Student: What is the target, and where does the binder sit?

Tutor: It is a PDZ domain-containing protein from teleost fish, possibly just one domain of it. The binder lays a helix across the target's strands and loops, and pairs a strand with one near the target's N-terminus. All structures and binding effects here come from evaluating modelled interfaces, not from measurement.

Student: The target sequence is MGTGDYICVTVHGGAPWGFSLREGEGDAYRRLQVYQVEGGGHASLAGICEGDEVVSLNGESCGELSLPKAYALIDASVDCLQLLVKR

The starting binder is QSEEDVERAIKLLRIYLKQAKILLKEAGLEEEEEEVERIFLEKFIEIFSKAESFEEYERLLAQEMQLILSSYFQVTEEKSEGGYRFVLKRPHFN

Structure prediction before any mutation:
């Protein structure tokens, strides 16, 4: 069980970032979660873990953000990607 | 510092401010948003003038956000191979 901590993570290196997202279920409906993390990829090296709930992407709240819009925000990132996650 | 560096610096500043506001809202501390913003913007001017590279600017900015947020959260910096990350825990209240 996670501690319920918030984690501010900077991912460097540019695309490909090395993670995917999925929508949460039940109580977490419309909350985005980190789904798969490529071993040795940029997200993995920055400490992103499978199952992290994504609270914001580059300062944009993800509480009711659709998956296509979330990927659009990620695709717009060039130098680094800032995430706020809840673990 | 070039015009491109200034744009990058302001973009990162805005991202951190937005993240801080989301954190405060999640913790029920919405009323603290203006004070946190005011302090962070004041420190940004100092940090921007002091930093000799974007990497140093990024590091100093992250450190300053951690310091400011430590008034509201228990903040711990964690080292990673890919950079910095920091963990925020809600403080214990009686």
């Amino acid at each position: 069980m996670g501690t319920g901590d918030y984690i501010c993570v900077t991912v460097h290196g540019g695309a490909p970032w090395g993670f995917s997202l999925r929508e949460g279920e039940g109580d977490a409906y419309r909350r985005l979660q980190v789904y798969q993390v490529e071993g040795g990829g940029h997200a993995s090296l920055a400490g992103i873990c499978e199952g992290d709930e994504v609270v914001s992407l580059n300062g944009e709240s993800c509480g009711e953000l659709s998956l296509p819009k979330a990927y659009a925000l990620i695709d717009a990132s060039v130098d680094c990607l800032q995430l706020l996650v809840k673990r | 510092q070039s015009e491109e560096d200034v744009e990058r610096a302001i973009k990162l500043l805005r991202i951190y401010l937005k993240q801080a506001k989301i954190l405060l809202k999640e913790a029920g501390l919405e009323e603290e948003e203006e004070e946190v913003e005011r302090i962070f913007l004041e420190k940004f001017i100092e940090i921007f003038s002091k930093a000799e590279s974007f990497e140093e600017y990024e590091r100093l900015l992250a450190q300053e956000m951690q310091l400011i947020l430590s008034s509201y959260f228990q903040v711990t910096e964690e080292k990673s191979e890919g950079g910095y990350r920091f963990v925020l825990k809600r403080p214990h209240f009686n």

What do the binder mutations I15M and Q19T do?

Tutor: They are predicted to strengthen binding, and this design becomes the current lead. Both sit in the first helix. M15 keeps isoleucine's contacts with target N58 and Q82. T19 still meets target L84 and adds a hydrogen bond to Q82, a plausible source of the gain.

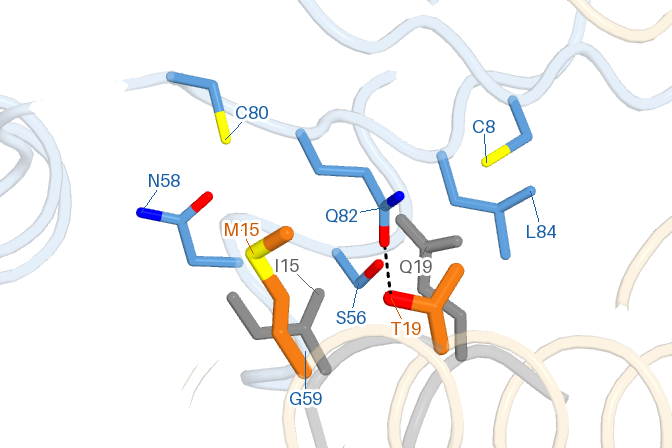
Q19T and I15M near target N58, Q82 and L84, with old side chains gray, new ones orange and target residues blue. In every panel, a dashed line is a polar contact in that particular model; some don't hold up in repeat predictions, and the text doesn't count them.

Student: What about L23V with L88F?

Tutor: The pair is predicted to be neutral, so the lead stays. The shorter V23 keeps target L84 but loses Y6. On the binder's strand, F88 retains the backbone bond to Y6 and reaches target C8, so loss and gain may cancel.

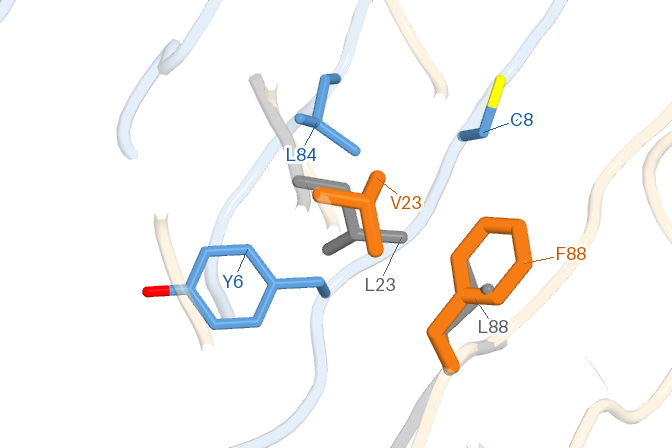
L88F and L23V beside target Y6, C8 and L84.

Student: And I22D, E26M and S80I?

Tutor: They are predicted to destabilize the complex greatly. I22 lies against target S56, G59, S61 and L84, which D22 hardly reaches, and a carboxylate probably suits that partly greasy patch poorly. M26 loses the hydrogen bond to target Y6, while I80 keeps touching target A46.

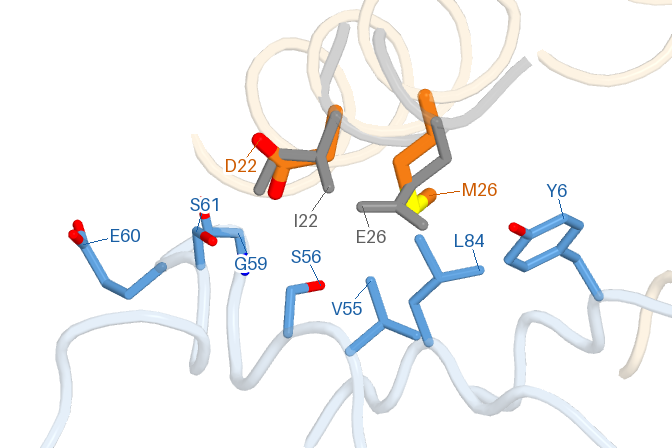
I22D and E26M near target Y6, V55, S56, S61 and L84.

Student: How do Y84V and K89I fare?

Tutor: They score level with the current lead, which stays. V84 loses the ring's contact with target H12 but keeps the backbone bond to T10, and I89 mostly withdraws from target D5. Those side-chain contacts seem dispensable here.

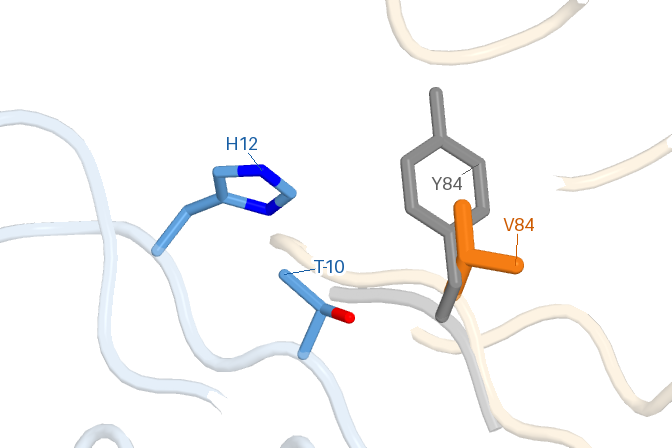
Y84V beside target T10 and H12.

Student: What happens with L23F, R85N and F86M?

Tutor: The calculation disfavors them. F23 adds contact with target C8, but on the strand N85 loses target I7 and M86 keeps only its backbone bond to C8. Backbone bonds from binder G82 and Y84 to target H12 and T10 also vanish, suggesting looser strand pairing.

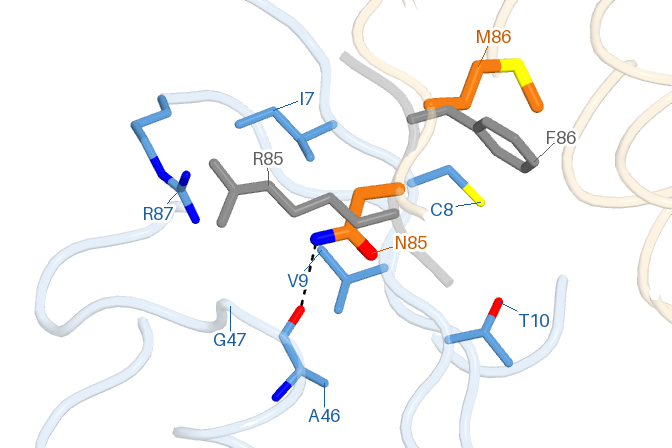
R85N and F86M along target I7, C8, V9 and T10.

Student: And L23Y with E26Q?

Tutor: That design scores far below the current lead. Y23 still meets target Y6 and L84, and Q26 keeps the hydrogen bond to Y6, losing only V55. So small a contact change does not explain the drop.

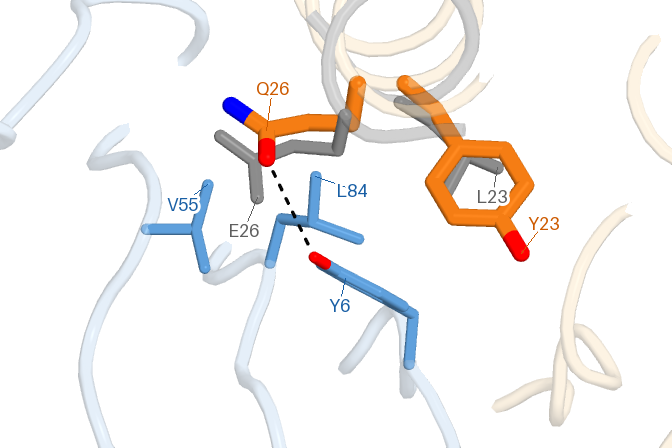
E26Q and L23Y near target Y6, V55 and L84.

Student: What of K11R and K18G?

Tutor: Together they are predicted to stabilize the complex, and the lead takes both. K11 has no lasting target contact, whereas R11 forms a salt bridge with target D79. Arginine's reach and broad charged tip may outweigh the salt bridge to target E60 that G18 gives up.

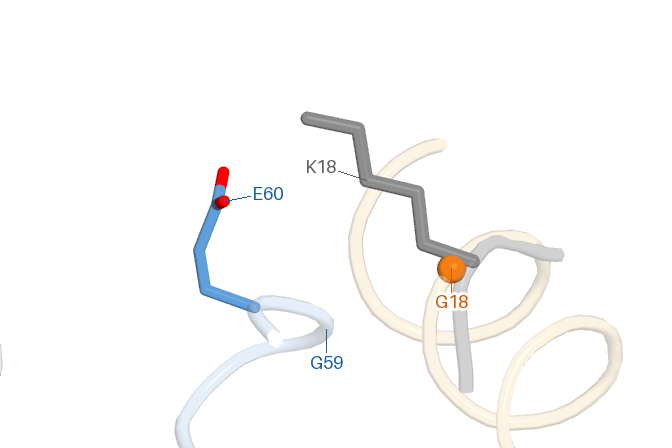
K18G beside target G59 and E60.

Student: How about F54Y, R85M and L88I?

Tutor: They are predicted to be beneficial, and all join the current lead. Y54, in the third helix, still touches target D79, and I88 still pairs with target Y6. M85 keeps target I7 but loses V9 and G47. Binder residues 80 to 82 gain hydrogen bonds to the backbone of target L45 and A46, so the loop may sit better, though no mutation can be credited alone.

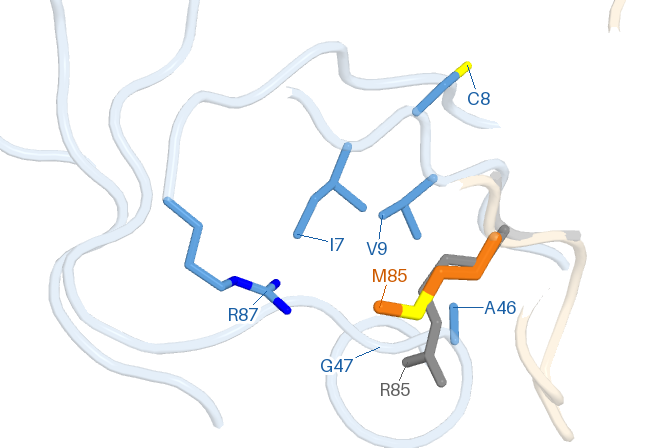
R85M near target I7, V9, G47 and R87.

Student: What do M15N, Y16L and L23M do?

Tutor: They are predicted to weaken binding sharply. M15 spans target N58, C80 and Q82, while the short, polar N15 reaches only N58, which may be the main cost. Position 16 is peripheral before and after, and M23 adds target L84 to its Y6 contact.

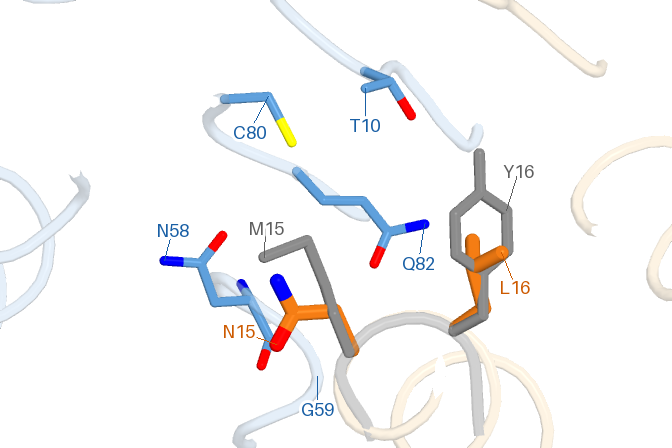
M15N and Y16L near target T10, N58, C80 and Q82.

Student: And A27G with M85E?

Tutor: These are predicted to be deleterious, even though E85 keeps target I7 and gains a salt bridge with R87. Binder Y84 loses its side-chain contacts with target T10 and H12. Position 27 only grazes target M1 either way, but glycine may loosen the helix.

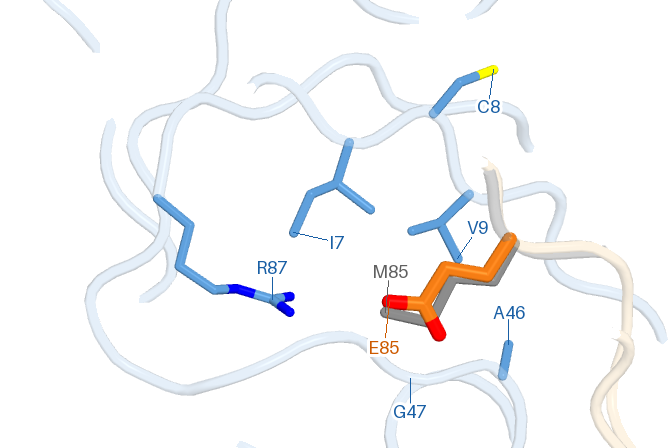
M85E near target I7, V9 and R87.

Student: What about I10F, A20I and M85K?

Tutor: The predicted effect is neutral, leaving the lead unchanged. Positions 10 and 20 have no stable target contact before or after. K85 still touches target I7 despite the like charge of R87 nearby, so charge matching seems a poor guide here.

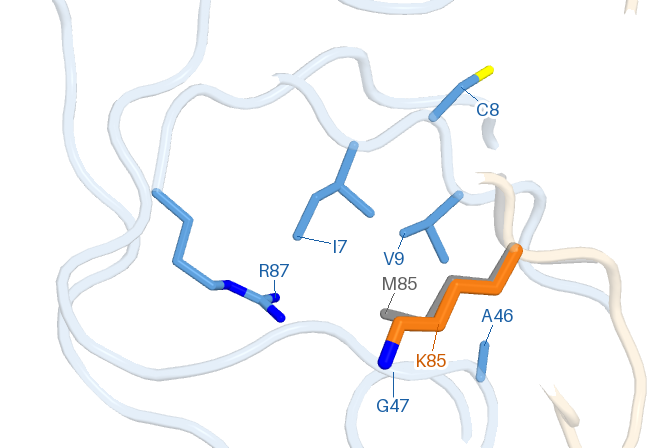
M85K near target I7 and R87.

Student: How do R11L, G83K and Y84A compare?

Tutor: They score below the current lead. L11 loses target V78 and the D79 salt bridge. K83 reaches target H12, but A84 leaves both T10 and H12, and the loop's backbone bonds to L45 and H12 disappear. Either the helix or the loop could account for it.

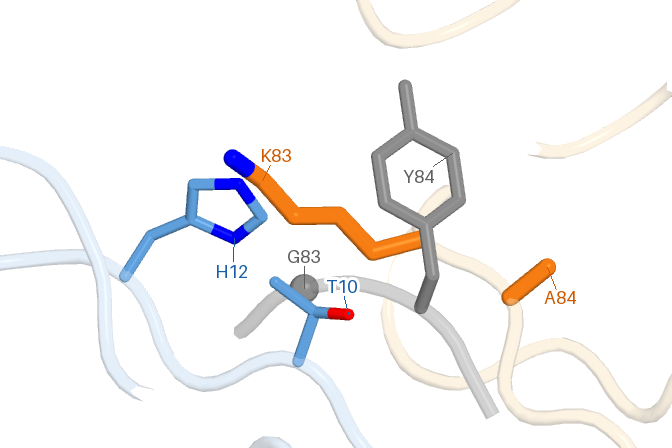
Y84A and G83K beside target T10 and H12.

Student: And E26M, F73I and G82W?

Tutor: They are predicted to destabilize the complex. M26 still touches target Y6 but loses the hydrogen bond, the V55 contact and a salt bridge with R31. I73 leaves target M1. W82 rests against target L45 without glycine's backbone bonds to L45 and H12, perhaps because the loop needs glycine's flexibility.

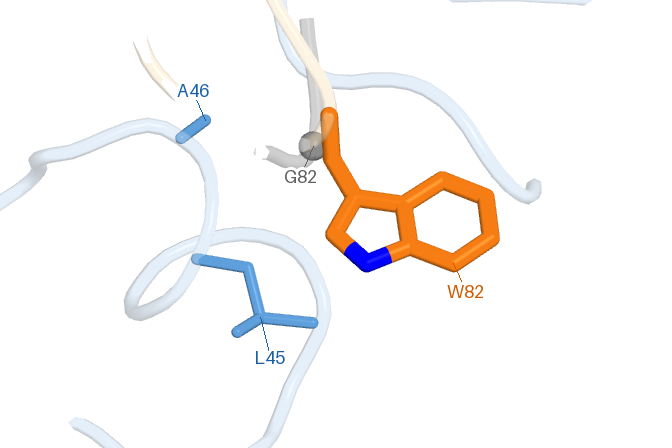
G82W beside target L45 and A46.

Student: What happens with E26S and S80W?

Tutor: The calculation neither favors nor disfavors them, so the lead stays. S26 keeps only a contact with target Y6. W80 trades serine's hydrogen bond to target A46 for broader contact across L45, A46 and G47. That may compensate, or E26 may matter less than its contacts suggest.

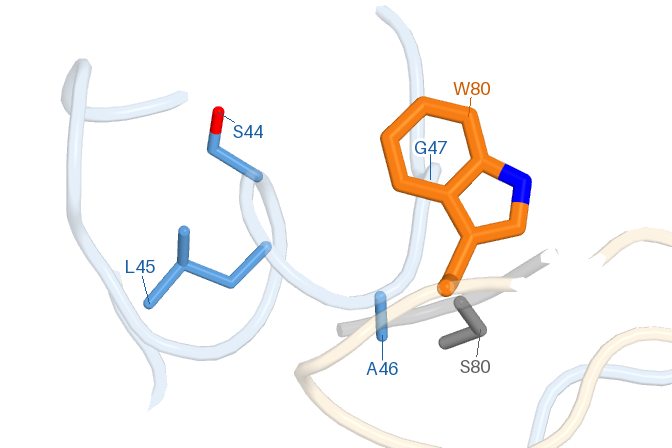
S80W near target L45, A46 and G47.

Student: What about R8K with T19A?

Tutor: They are predicted to weaken binding. K8 still touches target D79 but loses the salt bridge. A19 has no hydroxyl to bond with target Q82 and scarcely reaches L84. Both losses could contribute.

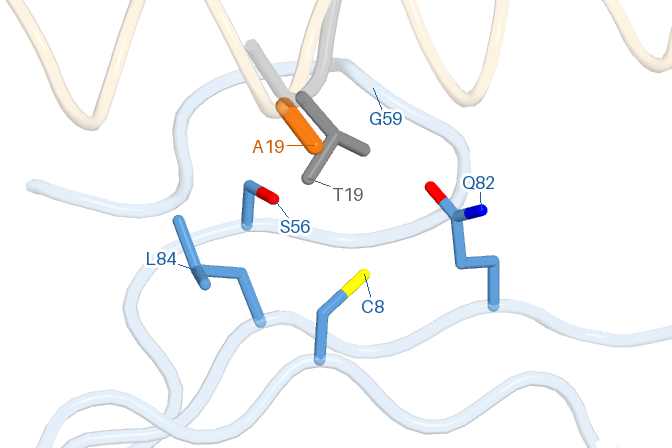
T19A near target C8, Q82 and L84.

Student: And M15H with S80Y?

Tutor: This design is disfavored by the calculation. H15 keeps target N58 and Q82 but loses C80. Y80 swaps the A46 hydrogen bond for the same contacts as W80, which points tentatively to position 15 as the cost.

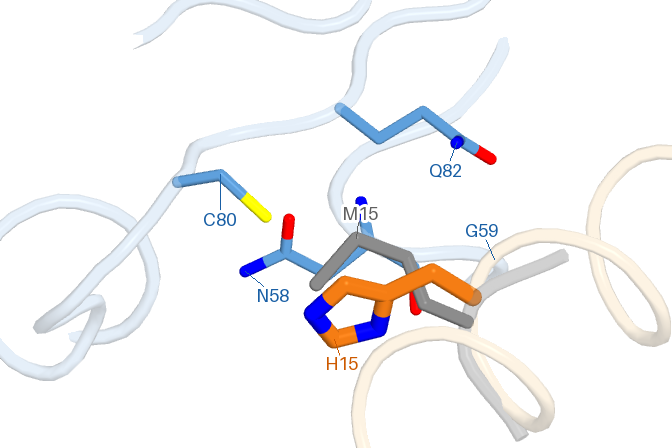
M15H near target N58, C80 and Q82.

Student: Which design is best overall?

Tutor: The one carrying K11R, I15M, K18G, Q19T, F54Y, R85M and L88I. It scores far above the start, with a confidently predicted interface. Its sequence is QSEEDVERAIRLLRMYLGTAKILLKEAGLEEEEEEVERIFLEKFIEIFSKAESYEEYERLLAQEMQLILSSYFQVTEEKSEGGYMFVIKRPHFN

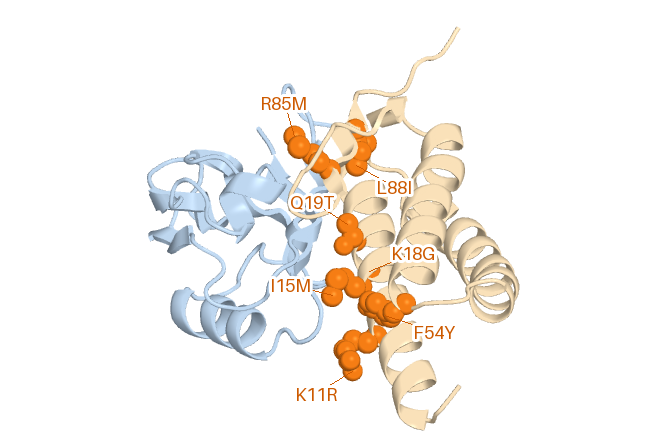
The whole final complex, target pale blue and binder pale orange, with side chains that differ from the start as orange spheres.

Student: So what does this target want from a binder?

Tutor: On the first helix, the predictions favor arginines at 8 and 11 facing target D79, a long, flexible methionine at 15 reaching C80, and threonine at 19 bonding to Q82. They also favor a hydrophobic side chain at 22 and a compact aliphatic one at 23. Glutamate at 26 suits target Y6 and R31 but is not always required.

They favor a strand at 84 to 88 whose backbone pairs with target T10, C8 and Y6, preceded by a loop with glycine at 82 that bonds to L45 and H12. Side chains at 84, 85 and 88 allow some variety.

Designs with an acid at 22, a polar residue at 15, an aromatic at 23, alanine at 19 or bulk at 82 all score lower. Each of those mutations comes with others, so the case for avoiding them is an inference.